The target is a bleomycin resistance protein from Phyllobacteriaceae.

Target sequence: MDTTTIENCTPFVRVASMKLAIPFYSSIGFKEDWRRQFDSAFPIFLSVSRDGVRLFLSEHAGDGVLGTRLFLNVSDVDHFHAECVSNGVSVDEAPQDMAFGVRQMSLRDVDGNVLVFATPLPRRLF

Starting antibody Fv, with heavy and light chains each numbered sequentially: VH: EVQLVESGGGLVQPGGSLRLSCATSGFTFIDHSMSWVRQPPGKALEWLGFINHENRDYTTEYSASVKGRFSISRDNSQSILYLQMNTLRAEDSATYYCARTEYDPVGLAYWGQGTSVTVSS VL: DIVMTQSPSSLAVSAGEKVTMSCKSSQSLRFLFSLKNLLAWYQQKPGQSPKLLIYWASKRASGVPDRFTGSGSGTDFTLTINGVQAEDLAVYYCKQLLRSSTFGGGTKLELK

Predicted structure:
Amino acid sequence: MDTTTIENCTPFVRVASMKLAIPFYSSIGFKEDWRRQFDSAFPIFLSVSRDGVRLFLSEHAGDGVLGTRLFLNVSDVDHFHAECVSNGVSVDEAPQDMAFGVRQMSLRDVDGNVLVFATPLPRRLF
Amino acid sequence: EVQLVESGGGLVQPGGSLRLSCATSGFTFIDHSMSWVRQPPGKALEWLGFINHENRDYTTEYSASVKGRFSISRDNSQSILYLQMNTLRAEDSATYYCARTEYDPVGLAYWGQGTSVTVSS
Amino acid sequence: DIVMTQSPSSLAVSAGEKVTMSCKSSQSLRFLFSLKNLLAWYQQKPGQSPKLLIYWASKRASGVPDRFTGSGSGTDFTLTINGVQAEDLAVYYCKQLLRSSTFGGGTKLELK
């Protein structure tokens, strides 16, 4: 084989305190895969995943800025919203149809990172 | 201005105990981890341990050379760092420095002037 | 533990000369997914507390003259003083920033 492919993408998500961030990501079904920390005084780096989607949560200032935005495709955004509500998760924007052909909702973590969850509409007018 | 001022050094007999203090000012003490470093006369610097900041619940870590004999504590209301040294040995004779441990791993940017400890009979 | 080895233990130079000194670590000091090398250099003048000179192998701390240059990566690091001045007479220490311990043994710089 004389070519290569990009296999997947794992975003870095900047968090100020892992102690405060973990409950939010756990409440939406992300589970810790592994973590890295040198001495305990230093920033924590954490891998979390759900349904094959991985995020790197980082306390390291060099890994990004607080308050990024992620777009996550989900198979059924209304079902995901129901999961969030039943788990007591505060919803930033409830599901609604968007002119660009998706039904989307959003959540906001403790650091202002916005997670947009969307499902394609069956008929899309542009 | 960040200031760190060590005190409490002196002459002590082998097997004795001594408590060093580091008075701090010019920053929010509870937001920072603090380290102790020593230097025997004519020898290299040796890091001894640190005490963590509030977000890490003020936990401590020690070098193998002093673990079990030394303990680090802090008075957050007075912004004072302490080093309790027990079972002192001749090889503990050194200048002892306190330093602010930066959260970002850039090193020890702020140091006190040091306080001298001599362990001899 | 990470062992830090500095060489030479001392050197003597004339004012205005270029000096280099070496720091080697027993393990790579590369940080996780970044290109940062977690190594610092300290200057300690006689009778004074140590002063942070260089961090992340090559970044000068605030107020450090540009004649001081840090370089290297992984396990091999160099501090260079380009045009030594009288106030540069000191012992220079390297320290890894991955763990809570380990300064190098120091390099003493003297004027001829």
């Amino acid at each position: 084989m004389d070519t290569t492919t990009i296999e997947n993408c794992t975003p870095f998500v900047r968090v100020a305190s892992m102690k405060l961030a973990i409950p939010f990501y756990s409440s939406i079904g992300f589970k810790e895969d592994w973590r890295r920390q040198f001495d305990s005084a230093f920033p924590i780096f954490l891998s979390v995943s759900r349904d094959g989607v991985r995020l790197f949560l980082s306390e390291h200032a060099g890994d990004g800025v607080l308050g990024t935005r992620l777009f996550l495709n989900v198979s059924d955004v209304d079902h995901f919203h129901a999961e969030c509500v039943s788990n007591g998760v505060s919803v930033d924007e409830a599901p609604q149809d968007m002119a660009f052909g998706v039904r989307q909702m959003s959540l906001r973590d403790v650091d202002g990172n916005v997670l947009v969850f969307a499902t394609p509409l069956p008929r899309r007018l542009f | 201005e960040v200031q760190l001022v060590e005190s409490g050094g002196g002459l002590v007999q082998p097997g004795g105990s001594l408590r060093l203090s580091c008075a701090t000012s010019g920053f929010t003490f509870i937001d920072h981890s603090m380290s102790w470093v020593r230097q025997p006369p004519g020898k290299a610097l040796e890091w001894l341990g640190f005490i963590n900041h509030e977000n890490r619940d003020y936990t401590t870590e020690y070098s193998a050379s002093v673990k079990g004999r030394f303990s680090i504590s802090r008075d957050n209301s007075q912004s004072i760092l302490y080093l309790q040294m027990n079972t002192l040995r001749a090889e503990d004779s050194a200048t002892y420095y306190c330093a602010r441990t930066e959260y970002d791993p850039v090193g020890l940017a702020y140091w006190g002037q040091g306080t001298s400890v001599t362990v001899s009979s | 533990d990470i062992v830090m080895t500095q060489s030479p233990s001392s050197l003597a130079v004339s004012a205005g000369e270029k000096v280099t000194m070496s720091c080697k670590s027993s393990q790579s000091l590369r940080f996780l997914f970044s290109l940062k090398n977690l190594l610092a250099w300290y200057q300690q003048k006689p009778g004074q507390s140590p002063k942070l000179l260089i961090y992340w192998a090559s970044k000068r701390a605030s107020g450090v003259p540009d004649r001081f240059t840090g370089s290297g990566s992984g396990t091999d690091f160099t501090l260079t003083i380009n045009g030594v001045q009288a106030e540069d007479l000191a012992v220079y220490y390297c320290k890894q920033l991955l763990r809570s311990s380990t300064f190098g043994g120091g390099t003493k710089l003297e004027l001829k």

All structures and binding effects here came from computation, not measurement.

## Trial 1: heavy R56Y and D57Q, light K36D

Heavy Arg56, in CDR-H2, formed a salt bridge with target Glu59, hydrogen-bonded to the backbone of target Ser40 and Phe42, and rested against Ser40 and Ile44. Heavy Asp57 paired with target Lys19, while light Lys36 had no stable contact.

Together, the mutations were expected to lower affinity sharply, and the complex could not be modelled reliably. Removing the charges behind those salt bridges was a plausible cause, though no single mutation could be blamed.

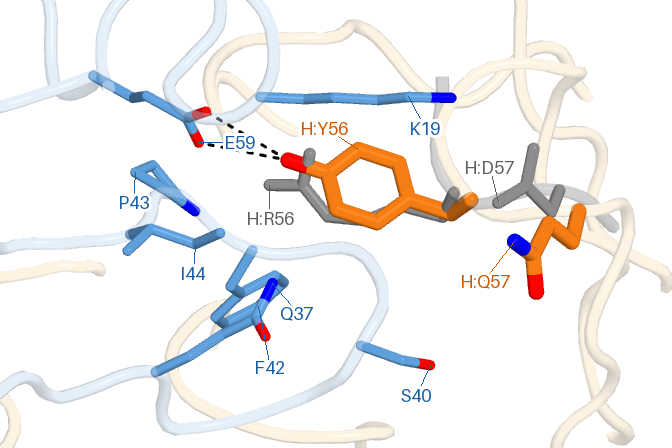
Heavy R56Y and D57Q near target Lys19, Ser40, Phe42 and Glu59, with old side chains in gray, new ones in orange and target residues in blue. The close-ups each come from a single predicted structure, whose polar contacts are dashed; only those that persist from model to model count as bonds in the text.

## Trial 2: heavy Y103M

Heavy Tyr103, in CDR-H3, lay against target Pro43 and hydrogen-bonded to target Glu59.

In the computational screen, Y103M was predicted to weaken binding. Methionine only grazed target Ala41, Pro43 and Glu59. It has neither tyrosine's flat ring nor its hydroxyl, and new packing by heavy Asp104 and light Phe31 apparently did not compensate. The starting design remained the running best.

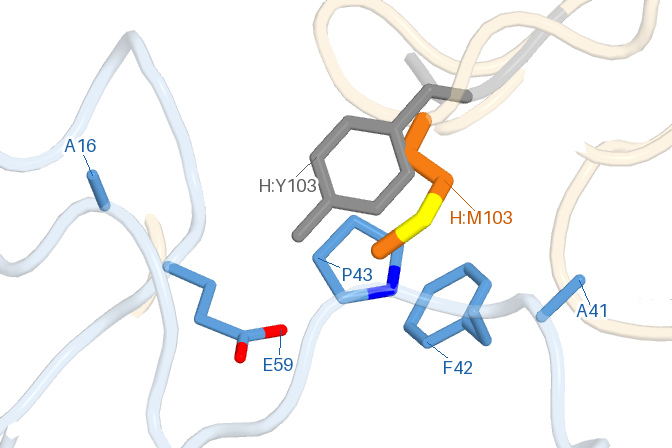
Heavy Y103M beside target Ala41, Pro43 and Glu59.

## Trial 3: heavy T101I

Heavy Thr101, also in CDR-H3, only brushed target Ala41.

Predicted affinity went up with T101I, which became the running best. Isoleucine packed against target Phe42, although heavy Glu61 lost its hydrogen bond to the backbone of target Ser40. Isoleucine keeps threonine's branched shape but is larger and nonpolar, which probably suited the aromatic ring.

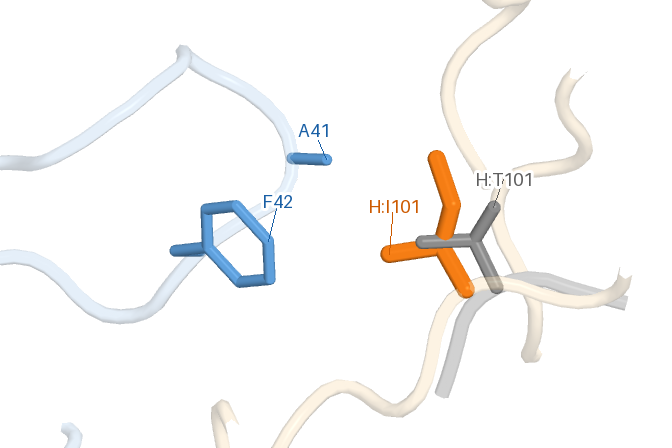
Heavy T101I with target Ala41 and Phe42.

## Trial 4: heavy D57N

Heavy Asp57 formed the salt bridge with target Lys19.

With D57N, the antibody was predicted to bind less well than the running best. Asparagine made only glancing contact with the lysine. Because it is nearly the same size and shape as aspartate, the negative charge was probably what mattered.

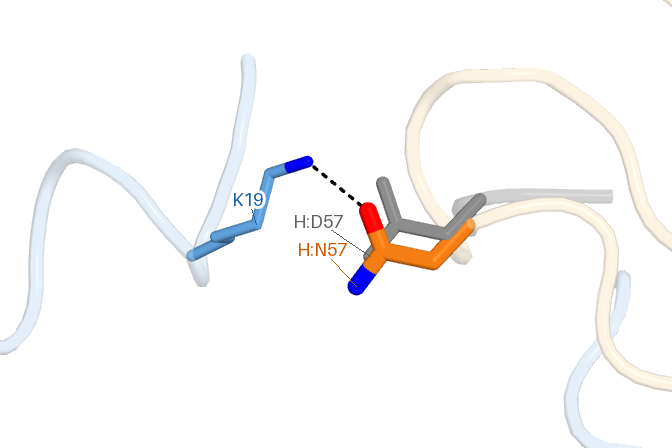
Heavy D57N next to target Lys19.

## Trial 5: heavy Y103M, light L97S and L98K

In the running best, heavy Tyr103 packed against target Phe42 and Pro43 and hydrogen-bonded to Glu59. In CDR-L3, light Leu97 skimmed target Phe38 and Phe42, and light Leu98 leaned on Phe38.

The combination was expected to reduce affinity greatly. Heavy Met103 touched target Pro43 and Glu59 without the hydrogen bond, light Ser97 grazed Phe42, and light Lys98 still met Phe38. Heavy residues 101, 103 and 105 all stopped packing against target Phe42, which may have outweighed new hydrogen bonds from CDR-H2. Y103M had already lowered predicted affinity alone, but the light mutations' shares could not be separated.

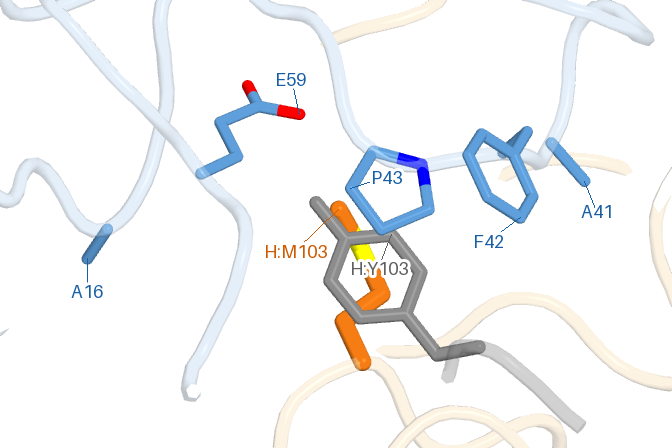
Heavy Y103M near target Phe42, Pro43 and Glu59.

## Trial 6: heavy P105L

Heavy Pro105, in CDR-H3, sat against target Phe42.

The screen predicted weaker binding for P105L. Leucine found no lasting contact. Some contacts appeared elsewhere, but heavy Ile101 came off target Phe42 and light Ser100 lost a hydrogen bond to target Asp39. Proline restricts the backbone, so it may have held the loop in a shape that leucine could not maintain.

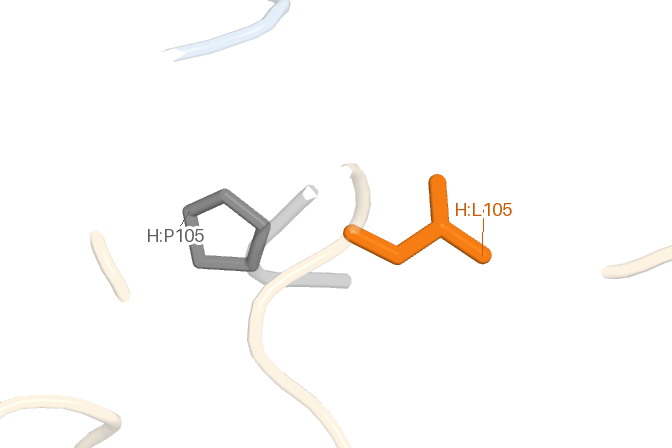
Heavy P105L, with the old binder laid onto the new pose and no target residue close enough to draw.

## Trial 7: heavy R56Y

This time heavy Arg56 was changed alone, at the spot where it met target Ser40, Phe42, Ile44 and Glu59.

Predicted affinity fell steeply with R56Y, and no dependable structure emerged. This mutation was therefore enough to produce a drop like that in trial 1. Tyrosine is bulky and can hydrogen-bond, but it has no positive charge to offer the target's glutamate.

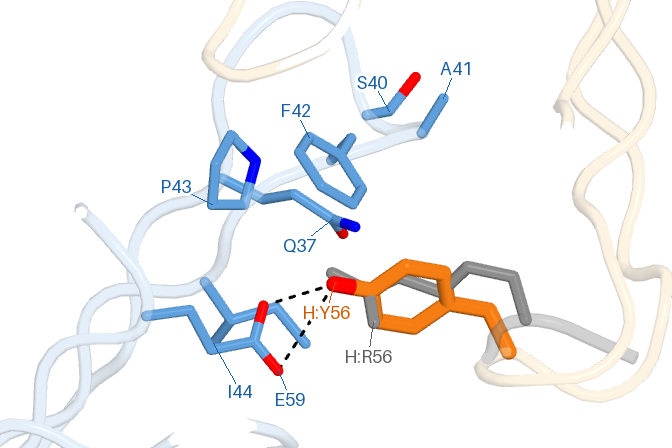
Heavy R56Y among target Ser40, Phe42, Ile44 and Glu59.

## Trial 8: heavy R56S

Heavy Arg56, which linked the backbone of the target's Ser40 loop to Glu59, was exchanged for a small polar residue.

With R56S, the antibody was predicted to bind far less well, again without a trustworthy pose. Tyrosine's bulk was thus unlikely to be the whole explanation. Serine also lacks the charge, and is probably too short to span arginine's partners.

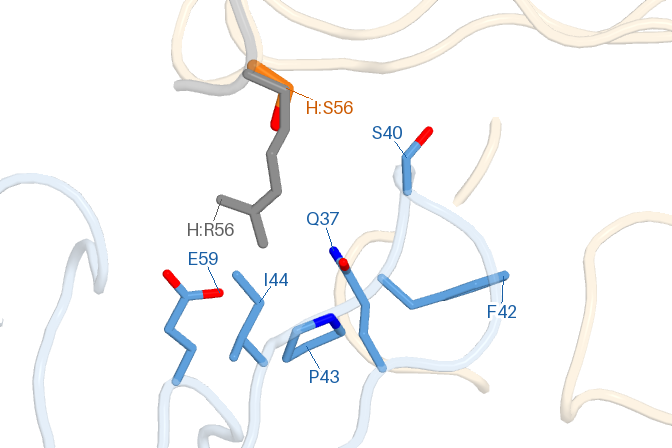
Heavy R56S with target Ser40, Phe42, Ile44 and Glu59.

## Trial 9: light L32F, F33Q and L98K

In CDR-L1, light Leu32 packed against target Arg36 and Phe45, and light Phe33 against target Trp34, Phe45 and Phe56. Light Leu98 touched target Phe38.

These mutations were expected to raise affinity, and together became the running best. Light Phe32 lay against target Arg36, light Gln33 kept contact with Phe45, and light Lys98 stayed on Phe38. Aromatic rings can pair favorably with arginine, and lysine's hydrocarbon stem can stand in for leucine. Still, some aromatic packing disappeared, so the contacts did not clearly explain the gain, and no mutation could take sole credit.

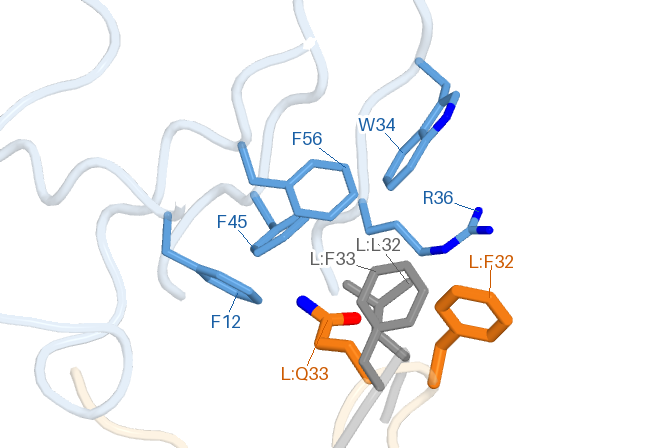
Light L32F and F33Q near target Trp34, Arg36, Phe45 and Phe56.

## Trial 10: heavy N55D

Heavy Asn55, in CDR-H2, touched and hydrogen-bonded to target Ser17.

In the screen, N55D was predicted to strengthen binding, and it joined the running best. Aspartate kept the hydrogen bond but sat near the similarly charged target Glu59, and heavy His53 lost a hydrogen bond to the backbone of target Ala41. A charged acceptor might hold the serine hydroxyl more firmly, but the contacts alone did not account for the improvement.

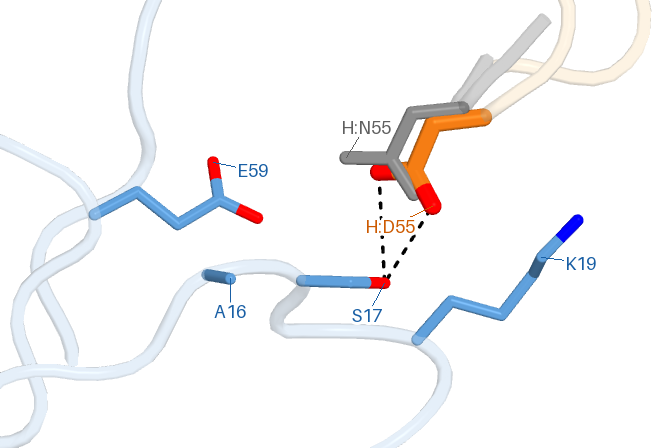
Heavy N55D with target Ser17, Lys19 and Glu59.

## Trial 11: heavy Y103A

Heavy Tyr103 still covered target Phe42 and Pro43 and hydrogen-bonded to Glu59.

The affinity prediction went down for Y103A. Alanine scarcely reached target Pro43, and heavy Ile101 lost its packing against Phe42. New hydrogen bonds to the target's backbone elsewhere did not rescue the result. As with methionine, the missing ring and hydroxyl were the likely cause.

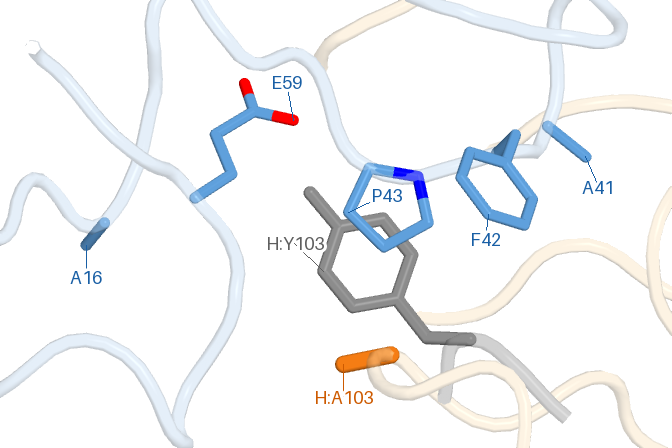
Heavy Y103A beside target Phe42, Pro43 and Glu59.

## Trial 12: heavy N52Q

Heavy Asn52, in CDR-H2, hydrogen-bonded to target Ser40 and nestled against Ala41.

With N52Q, the antibody was predicted to bind much more weakly, and its placement on the target was uncertain. Glutamine carries the same amide on a chain one carbon longer, suggesting that this site had little tolerance for extra length.

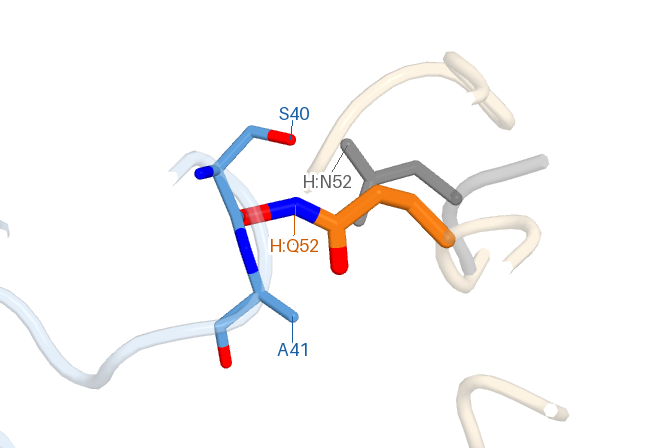
Heavy N52Q next to target Ser40 and Ala41.

## Trial 13: heavy R56F

Heavy Arg56 still combined its salt bridge to target Glu59 with backbone hydrogen bonds and packing around target Ser40, Phe42 and Ile44.

R56F was expected to lower affinity drastically, and gave no reliable complex. Phenylalanine offers packing but no charge or side-chain hydrogen bonds. Alongside tyrosine and serine, it suggested that the site needed arginine's long, positively charged donor.

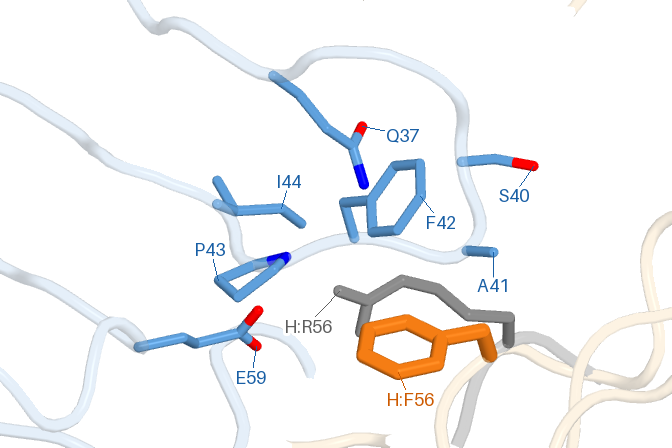
Heavy R56F laid onto the earlier design's pose, with target Ser40, Phe42, Ile44 and Glu59.

## Trial 14: heavy S33R, F50Y and Y103G

Heavy Ser33, in CDR-H1, grazed target Ala41, and heavy Phe50, in CDR-H2, packed against target Asp39 and Ala41. Heavy Tyr103 contacted target Phe42, Pro43 and Glu59.

The screen predicted much weaker binding for this set, and the pose shifted. Heavy Arg33 hydrogen-bonded to the backbone of target Ala41, heavy Tyr50 to Ser40, and the backbone of heavy Gly103 to that of Ala61. However, tyrosine's contacts at 103 vanished, heavy Ile101 left target Phe42, and light Gln33 lost a hydrogen bond it had been making to target Asp63. The new bonds apparently could not offset the disruption, though each mutation's role remained unresolved.

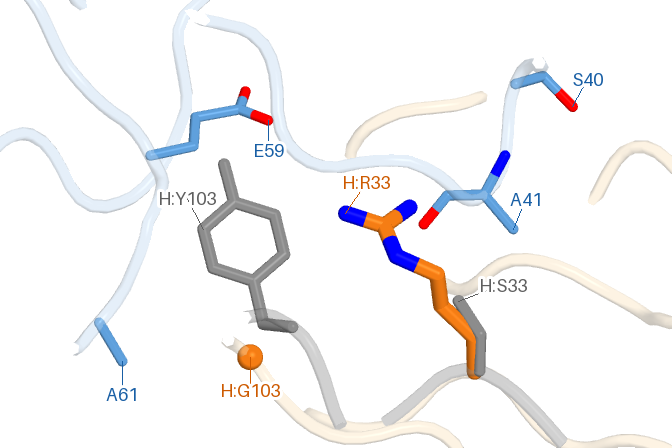
Heavy Y103G and S33R near target Ser40, Ala41, Glu59 and Ala61, with the old binder laid onto the new pose.

## What the predictions favor

The overall best came from trial 10 and carried heavy N55D and T101I with light L32F, F33Q and L98K. It was predicted to bind far better than the starting design, with a confidently modelled interface.

Final design: VH: EVQLVESGGGLVQPGGSLRLSCATSGFTFIDHSMSWVRQPPGKALEWLGFINHEDRDYTTEYSASVKGRFSISRDNSQSILYLQMNTLRAEDSATYYCARIEYDPVGLAYWGQGTSVTVSS VL: DIVMTQSPSSLAVSAGEKVTMSCKSSQSLRFFQSLKNLLAWYQQKPGQSPKLLIYWASKRASGVPDRFTGSGSGTDFTLTINGVQAEDLAVYYCKQLKRSSTFGGGTKLELK

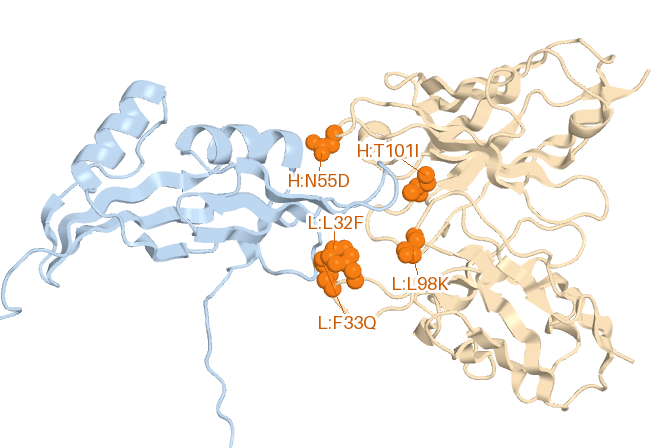
The whole final complex, with the target in pale blue, the binder in pale orange and side chains that differ from the start as orange spheres.

The predictions favor a close fit to the target's loop from Phe38 to Ile44, flanked by charge pairs. In CDR-H2, that means heavy Arg56 for the loop's backbone and target Glu59, a short amide at heavy 52 for target Ser40, and aspartates at heavy 55 and 57 for target Ser17 and Lys19. In CDR-H3, they favor nonpolar heavy Ile101 and Pro105 against target Phe42, with heavy Tyr103 supplying both a ring and a hydroxyl.

The light chain packed against target Phe38 through Phe31, Leu38 and Lys98, and hydrogen-bonded to target Asp39 through Ser100. Light Phe32, Gln33 and Lys98 were favored only as a set.

The changes to avoid, by these predictions, are replacing heavy Arg56, Tyr103 or Pro105, lengthening heavy Asn52, and neutralizing heavy Asp57. Extra hydrogen bonds elsewhere did not make up for losing the packing around target Phe42.